The target was the ribonuclease VapC from Gammaproteobacteria, a member of a family best known as the toxins of bacterial toxin-antitoxin systems.

Target sequence: MSSAPAYLLDTNILSDLVRNPQGVMAERITDAGESTVCTSIMVAAEIRYAAEKSGSISLADRVDLLLSAIDVLPLKAPADRRCGQLRHHLTRQGTPIGPNDLLIAAHALSAELTLVTANVKEFSRVPALAVENWLRHYP

The starting design was a minibinder of 77 residues: GLTPAEKEAALAAIDRNLRWNKIKYDAASEEVRKIRNSGDPNSPGNLAKIAHYQAFMRKVYARYQELVREKAEVLAS

Predicted structure:
Amino acid sequence: MSSAPAYLLDTNILSDLVRNPQGVMAERITDAGESTVCTSIMVAAEIRYAAEKSGSISLADRVDLLLSAIDVLPLKAPADRRCGQLRHHLTRQGTPIGPNDLLIAAHALSAELTLVTANVKEFSRVPALAVENWLRHYP
Amino acid sequence: GLTPAEKEAALAAIDRNLRWNKIKYDAASEEVRKIRNSGDPNSPGNLAKIAHYQAFMRKVYARYQELVREKAEVLAS
Repeated sequence: MSSAPAYLLDTNILSDLVRNPQGVMAERITDAGESTVCTSIMVAAEIRYAAEKSGSISLADRVDLLLSAIDVLPLKAPADRRCGQLRHHLTRQGTPIGPNDLLIAAHALSAELTLVTANVKEFSRVPALAVENWLRHYP
Repeated sequence: GLTPAEKEAALAAIDRNLRWNKIKYDAASEEVRKIRNSGDPNSPGNLAKIAHYQAFMRKVYARYQELVREKAEVLAS
């Protein structure tokens, strides 16, 4: 009977959580219910690459700890179908999206999740994708 | 009751959420410690920051207690 996730957190959201586990994003997740949020294996891969690139052992340890505390969803069918359809659509429109962003969008679509990202402009081009920005100031 | 697989999944989710709440609590606690060890811990701005983090820590601790109860219920099921 546990609730299914409703929100998939993008890379910029997880990066904020790594830096500010006491901050506004952590408060928003607390209010939404931590069981309602997850992330993608593609997002995890991006944040682990950022930690490797930094050369910082302490950053890598913080990333490890955060990813152990969040539901990280595997990329499974029908994300492959969604990804192919989405890539074709955006190519025809002349408005391509970055390859990792494409996979993240396809993951959110296939899992019927709302994407939480600071990059609303880029992801607003994805048809049928619900997008929210939780880093926006909110009094 | 839950099947053995359902019970395992529920416990894993609760354990993830317990880790998450410990991360949040420890980070907020460290911020309070930093302010109290600063050169001007009692300024109105710093007192407001401490109050903010302590309110957040109370919310996180309440959630921690809920998760402990949920875990006990699942283990007993």

The site was mostly helical. On the target, Leu17, Ala26, Ile29, Leu65, Leu66 and Ala69 offered nonpolar surface, alongside the polar Glu27, Thr30, Asp31, Glu34, Ser35 and Ser68. Loops supplied Pro21, Gln22, Ile70 and Asp71. The binder met this site with its first and second helices.

All structures and outcomes described here are a model's predictions, plausible but never checked by experiment. Each variant was made from, and compared with, the best design up to that point, called the parent sequence. Changes always refer to the binder.

Variant K24F/K59R had a predicted target affinity similar to that of the parent sequence. In the first helix, Lys24 had rested against the target's Ala26 and hydrogen-bonded to Thr30, whereas phenylalanine touched Ala26 and Ile29 without that bond. In the second helix, Arg59 kept the lysine's salt bridge to the target's Asp31 but lost its contact with Thr30. The new nonpolar contact may have offset these losses, and neither change was kept.

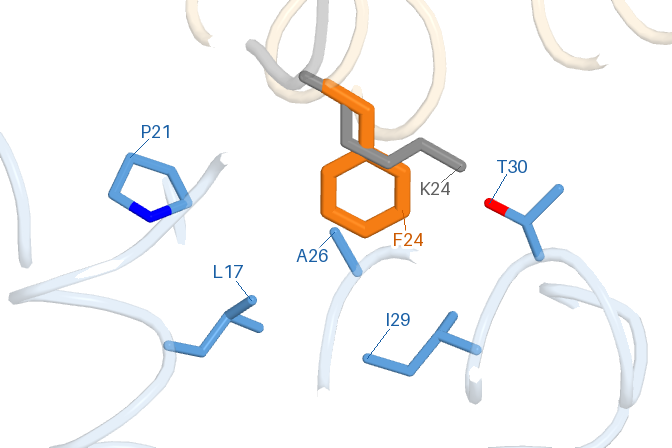
K24F, with the old side chain in gray, the new one in orange, and the target's Leu17, Pro21, Ala26, Ile29 and Thr30 in blue. Dashes in these pictures mark polar contacts in a single prediction; only those that persist from model to model count as bonds in the text.

Between the parent sequence and the E31Y variant, neither was predicted to be the better binder. The binder's Glu31, in the first helix, had lain against the target's Gln22, which the tyrosine only grazed. The large ring found no new partner, and the glutamate was retained.

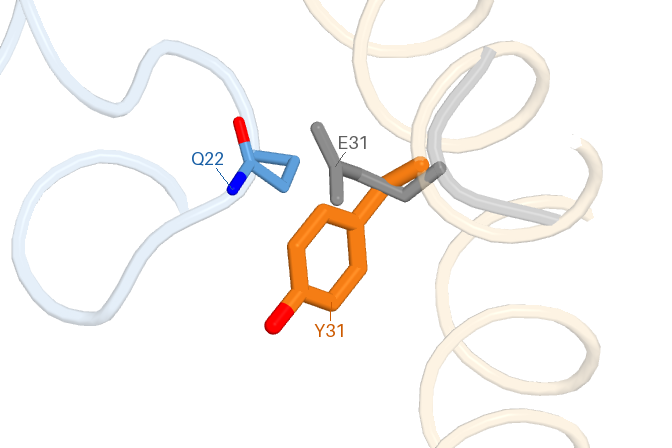
E31Y beside the target's Gln22.

For R16L, predicted binding held steady. Arg16, in the first helix, had contacted the target's Ala69, Ile70 and Asp71, forming a salt bridge with the aspartate. Leucine lay against the target's Leu65 and Ser68 instead, while the binder's Arg19 exchanged its hydrogen bond to the Ser68 backbone for a salt bridge with Asp61. This alternative arrangement apparently compensated for the lost charge pair, but the change was not adopted.

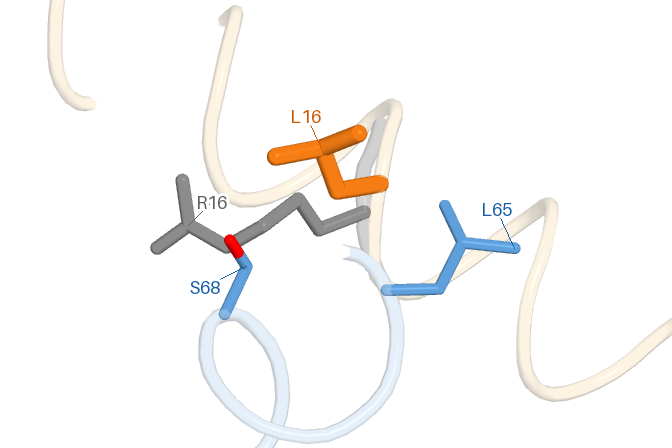
R16L near the target's Leu65 and Ser68, with the old binder superimposed on the new pose.

Variant A27G/A28Q had a lower predicted affinity than the parent sequence. In the first helix, Ala27 had sat against the target's Pro21, which glycine scarcely reached. Gln28 gained a hydrogen bond to the backbone of the target's Gln22, but the binder's Ile23 and Phe56 lost contacts with the same loop. Glycine removes a methyl group and tends to destabilize helices, which could explain the decline, although the two changes were not tested separately.

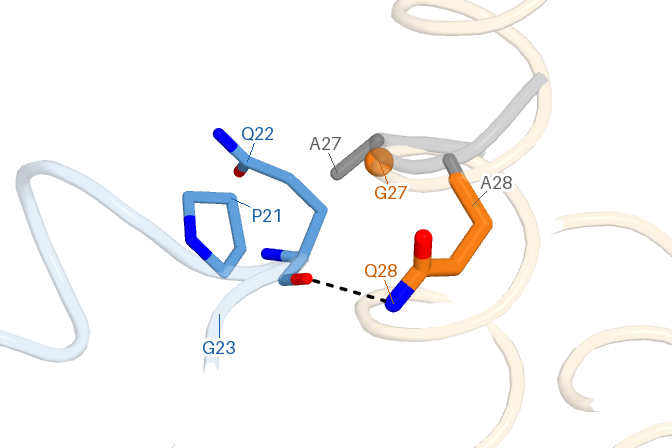
A27G/A28Q beside the target's Pro21, Gln22 and Gly23.

Of the parent sequence and the E31N variant, the parent was the better binder in the model. Asparagine still touched the target's Gln22, as glutamate had, and the binder's Lys24 even gained a salt bridge to the target's Glu34. The contacts did not explain the decline, and loss of charge alone was an unconvincing cause because tyrosine had been tolerated here.

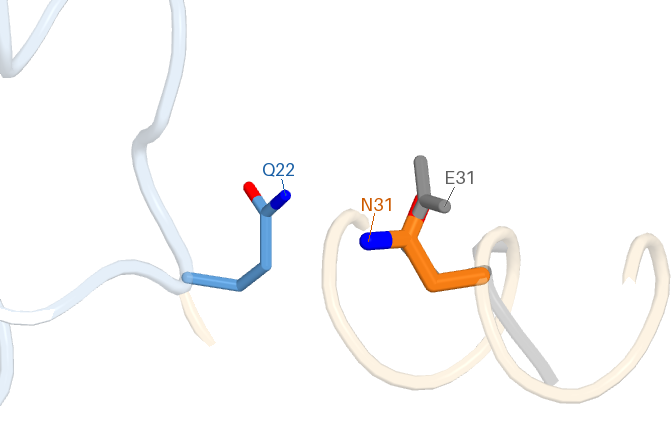
E31N beside the target's Gln22.

For A27H, predicted binding fell sharply. The model could not place this variant on the target with confidence, so its contacts could not be read. Since the alanine had fitted directly against the target's Pro21, there was probably too little room for an imidazole ring.

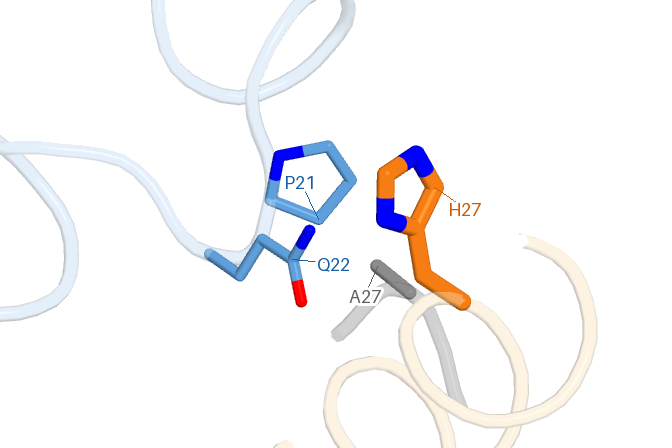
A27H with the target's Pro21 and Gln22.

Variant R16K had a higher predicted affinity than the parent sequence. Where arginine had paired with the target's Asp71, lysine formed a salt bridge with Asp64 and lay along Leu65 and Ser68. The binder's Arg19 and Trp20 also gained contact with Leu65. Leucine had occupied a similar spot without benefit, so the advantage may have come from combining that placement with a charge that reached Asp64. This variant became the parent sequence.

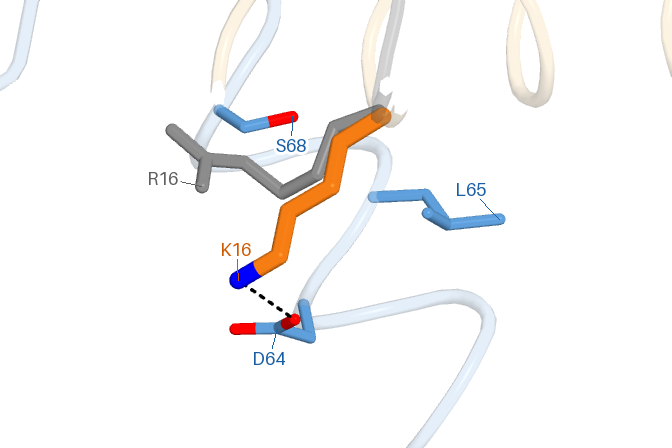
R16K with the target's Asp64, Leu65 and Ser68, the old binder overlaid on the new pose.

Compared with the I23Y variant, the parent sequence was predicted to be much the better binder. Ile23, in the first helix, had rested on the target's Pro21. Tyrosine reached Arg62, Leu65 and Leu66 and hydrogen-bonded to the backbone of Leu17, but the binder shifted on the target, and its Lys16 left Asp64 for Asp71. The ring probably could not fit without displacing the helix, a cost that its new contacts did not repay.

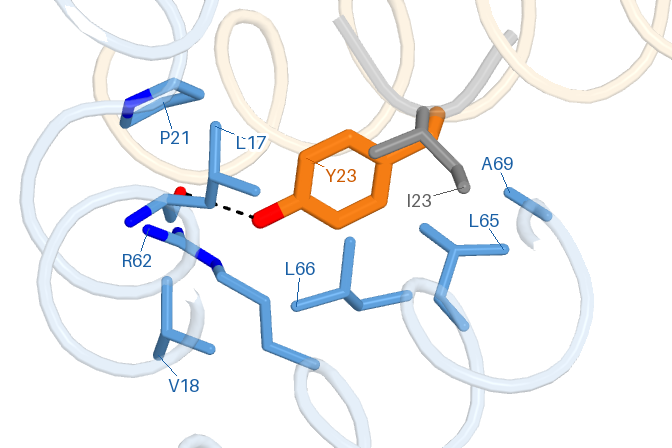
I23Y among the target's Leu17, Pro21, Arg62, Leu65 and Leu66, with the old binder aligned to the new pose.

For W20F, predicted binding rose. In the parent sequence, Trp20 of the first helix had touched the target's Leu65, Leu66 and Ala69. Phenylalanine kept Leu66 and Ala69 and reached Leu17, Ile29 and Glu34, suggesting that the smaller ring settled better into this largely hydrophobic patch. The binder's Lys16 meanwhile gave up Asp64 and moved to the target's Ala69, Ile70 and Asp71. The change was carried forward along with R16K.

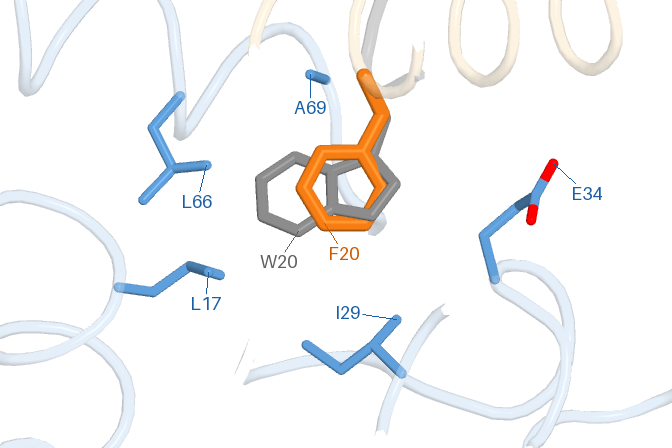
W20F among the target's Leu17, Ile29, Glu34, Leu66 and Ala69, with the old binder superimposed on the new pose.

Variant L2V had about the same predicted affinity as the parent sequence. The position lay in a loop at the binder's N-terminus, where neither leucine nor valine made lasting contact with the target. A conservative change there had little to act on, and it was not kept.

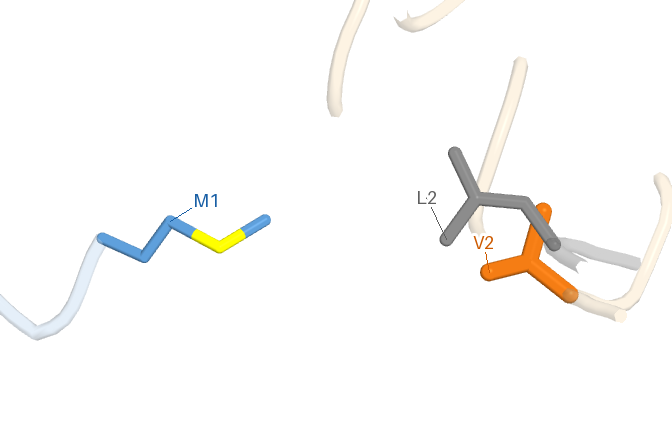
L2V with the target's Met1.

Of the parent sequence and the R19L/I23T variant, the parent was by far the stronger predicted binder. Arg19, in the first helix, had donated a hydrogen bond to the backbone of the target's Ser68. The leucine side chain could not do so and leaned on Leu65 instead. Thr23 kept the isoleucine's contact with the target's Pro21 but no longer reached Leu65. Either the missing bond or the smaller, more polar residue on a hydrophobic surface could have been responsible.

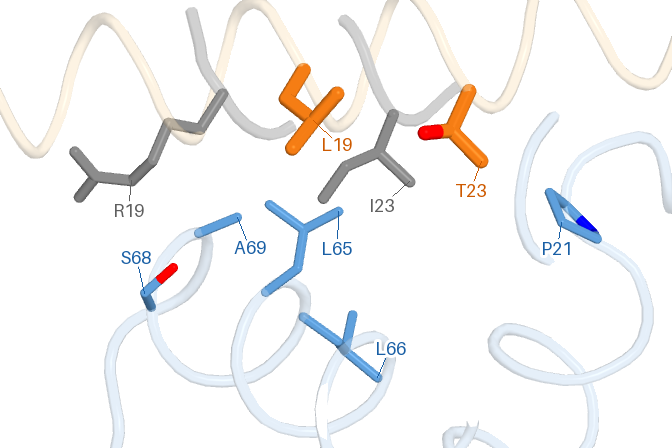
R19L/I23T near the target's Pro21, Leu65, Leu66, Ser68 and Ala69.

For R19F/R63Q, predicted binding dropped steeply, and no reliable bound arrangement emerged. Phenylalanine could not supply Arg19's hydrogen bond to the target's Ser68 backbone. In the second helix, neutral glutamine could not replace Arg63's salt bridge to the target's Glu34. Both changes removed a positive charge facing an acidic site, and their shares of the loss could not be separated.

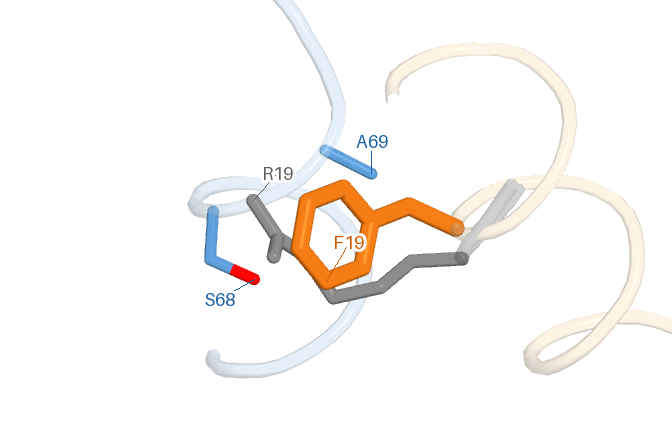
R19F with the target's Ser68 and Ala69.

Variant F56W had a lower predicted affinity than the parent sequence. In the second helix, tryptophan touched the same target residues as phenylalanine had, namely Ala26, Glu27 and Thr30. Elsewhere, the binder's Asn17 and Arg63 lost close packing against the target's Glu34, while Lys24 gained a salt bridge to it. The larger ring may have disturbed its neighbors without finding new surface of its own.

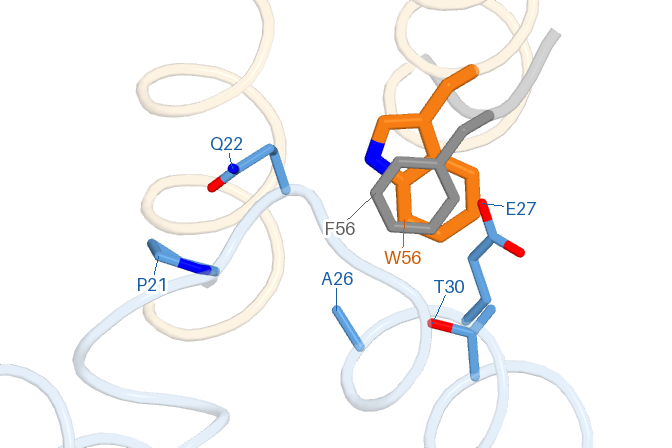
F56W near the target's Pro21, Gln22, Ala26, Glu27 and Thr30.

Between the parent sequence and the K16R/N17Y variant, the model favored the variant as the better binder. The restored Arg16 kept the lysine's salt bridge to the target's Asp71 and its contact with Ala69. Next to it in the first helix, Asn17 had touched the target's Glu34, whereas tyrosine lay against both Glu34 and Ser35 and hydrogen-bonded to Asp71. A long ring tipped with a hydroxyl plausibly suited this polar edge, though neither change was tested alone in this background. Both entered the parent sequence, joining W20F.

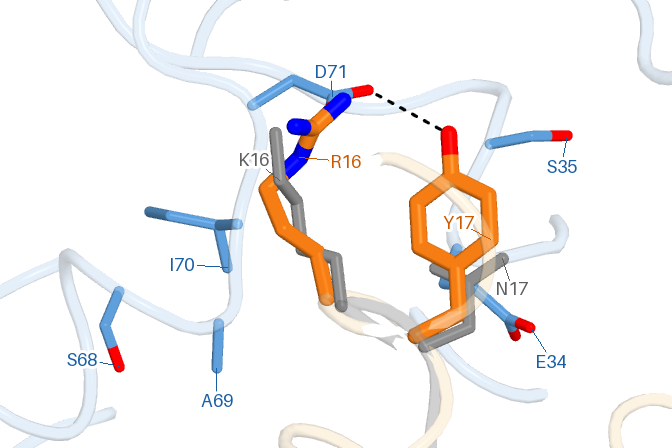
K16R/N17Y with the target's Glu34, Ser35, Ser68, Ala69, Ile70 and Asp71.

For F20L/F56N, predicted binding was lower. Leu20 retained only the target's Ala69 from the patch that phenylalanine had covered. Asn56 gained a hydrogen bond to the target's Glu27 but lost the ring's contacts with Gln22 and Ala26, and the binder's Tyr17 lost its bond to Asp71. Shrinking both aromatic residues probably left too much surface uncovered, though either change could have dominated.

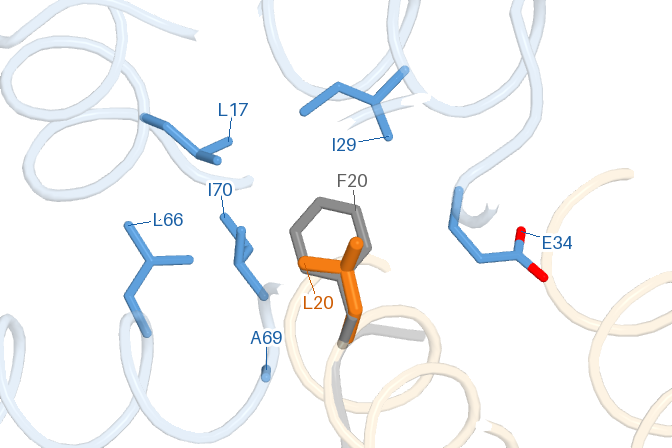
F20L among the target's Leu17, Ile29, Glu34, Leu66, Ala69 and Ile70.

Variant R16Y/A27S had a far lower predicted affinity than the parent sequence, and the model found no convincing way to seat it. Tyrosine removed the charge that had paired with the target's Asp71, while serine put a hydroxyl where alanine had fitted against Pro21 and Gln22. Leucine had earlier been tolerated at position 16, so tyrosine's bulk or crowding at position 27 may have mattered as well as charge. The cause remained unresolved.

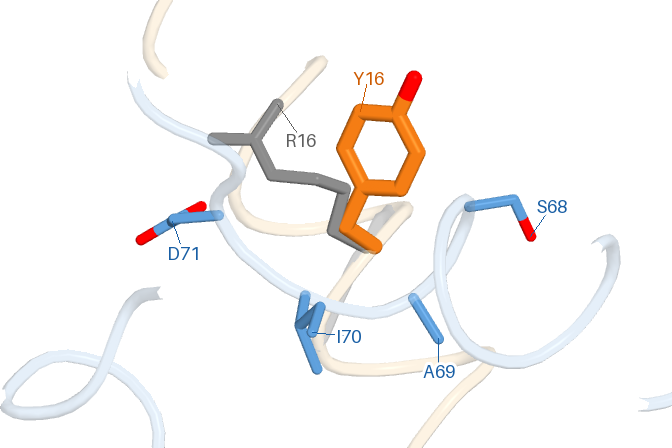
R16Y near the target's Ser68, Ala69, Ile70 and Asp71, with the variant overlaid on the earlier design's pose.

The best design overall was the one produced by K16R/N17Y. With position 16 back to arginine, it differed from the start only by N17Y/W20F. It was predicted to bind far better than the starting design, and its interface was modelled with confidence.

Final sequence: GLTPAEKEAALAAIDRYLRFNKIKYDAASEEVRKIRNSGDPNSPGNLAKIAHYQAFMRKVYARYQELVREKAEVLAS

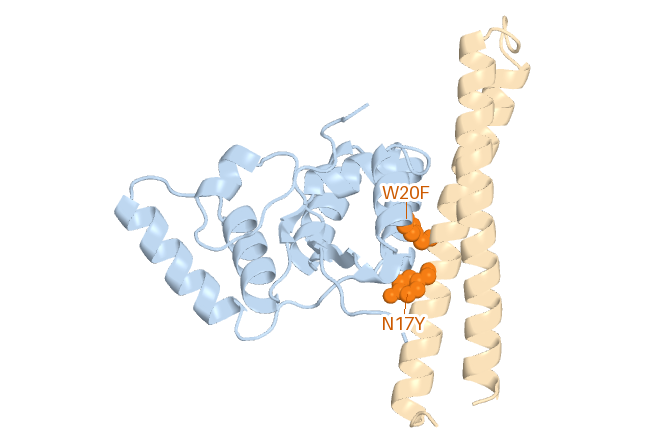
The whole final complex, with the target in pale blue, the binder in pale orange and the side chains that differ from the start as orange spheres.

The predictions favored a binder with a medium-sized aromatic ring at position 20, where phenylalanine covered the target's Leu17, Ile29, Leu66 and Ala69 and outperformed tryptophan. They also favored keeping Phe56 against the target's Gln22, Ala26 and Glu27. Facing the target's Pro21, the preferred residues were a compact, hydrophobic Ile23 and a small Ala27, and every variant that altered either fared worse.

Around this core, the favored design met the target's acidic residues with positive charges and hydrogen-bond donors. Arg16 and Tyr17 engaged Asp71, Lys59 paired with Asp31, Arg63 paired with Glu34, and Arg19 bonded to the Ser68 backbone. Support for keeping Arg19 and Arg63 came only from paired changes, while positions 16, 24 and 59 allowed some variation. The predictions argued against bulky rings at positions 23 and 27, tryptophan at 56, asparagine at 31, and shrinking both central phenylalanines together.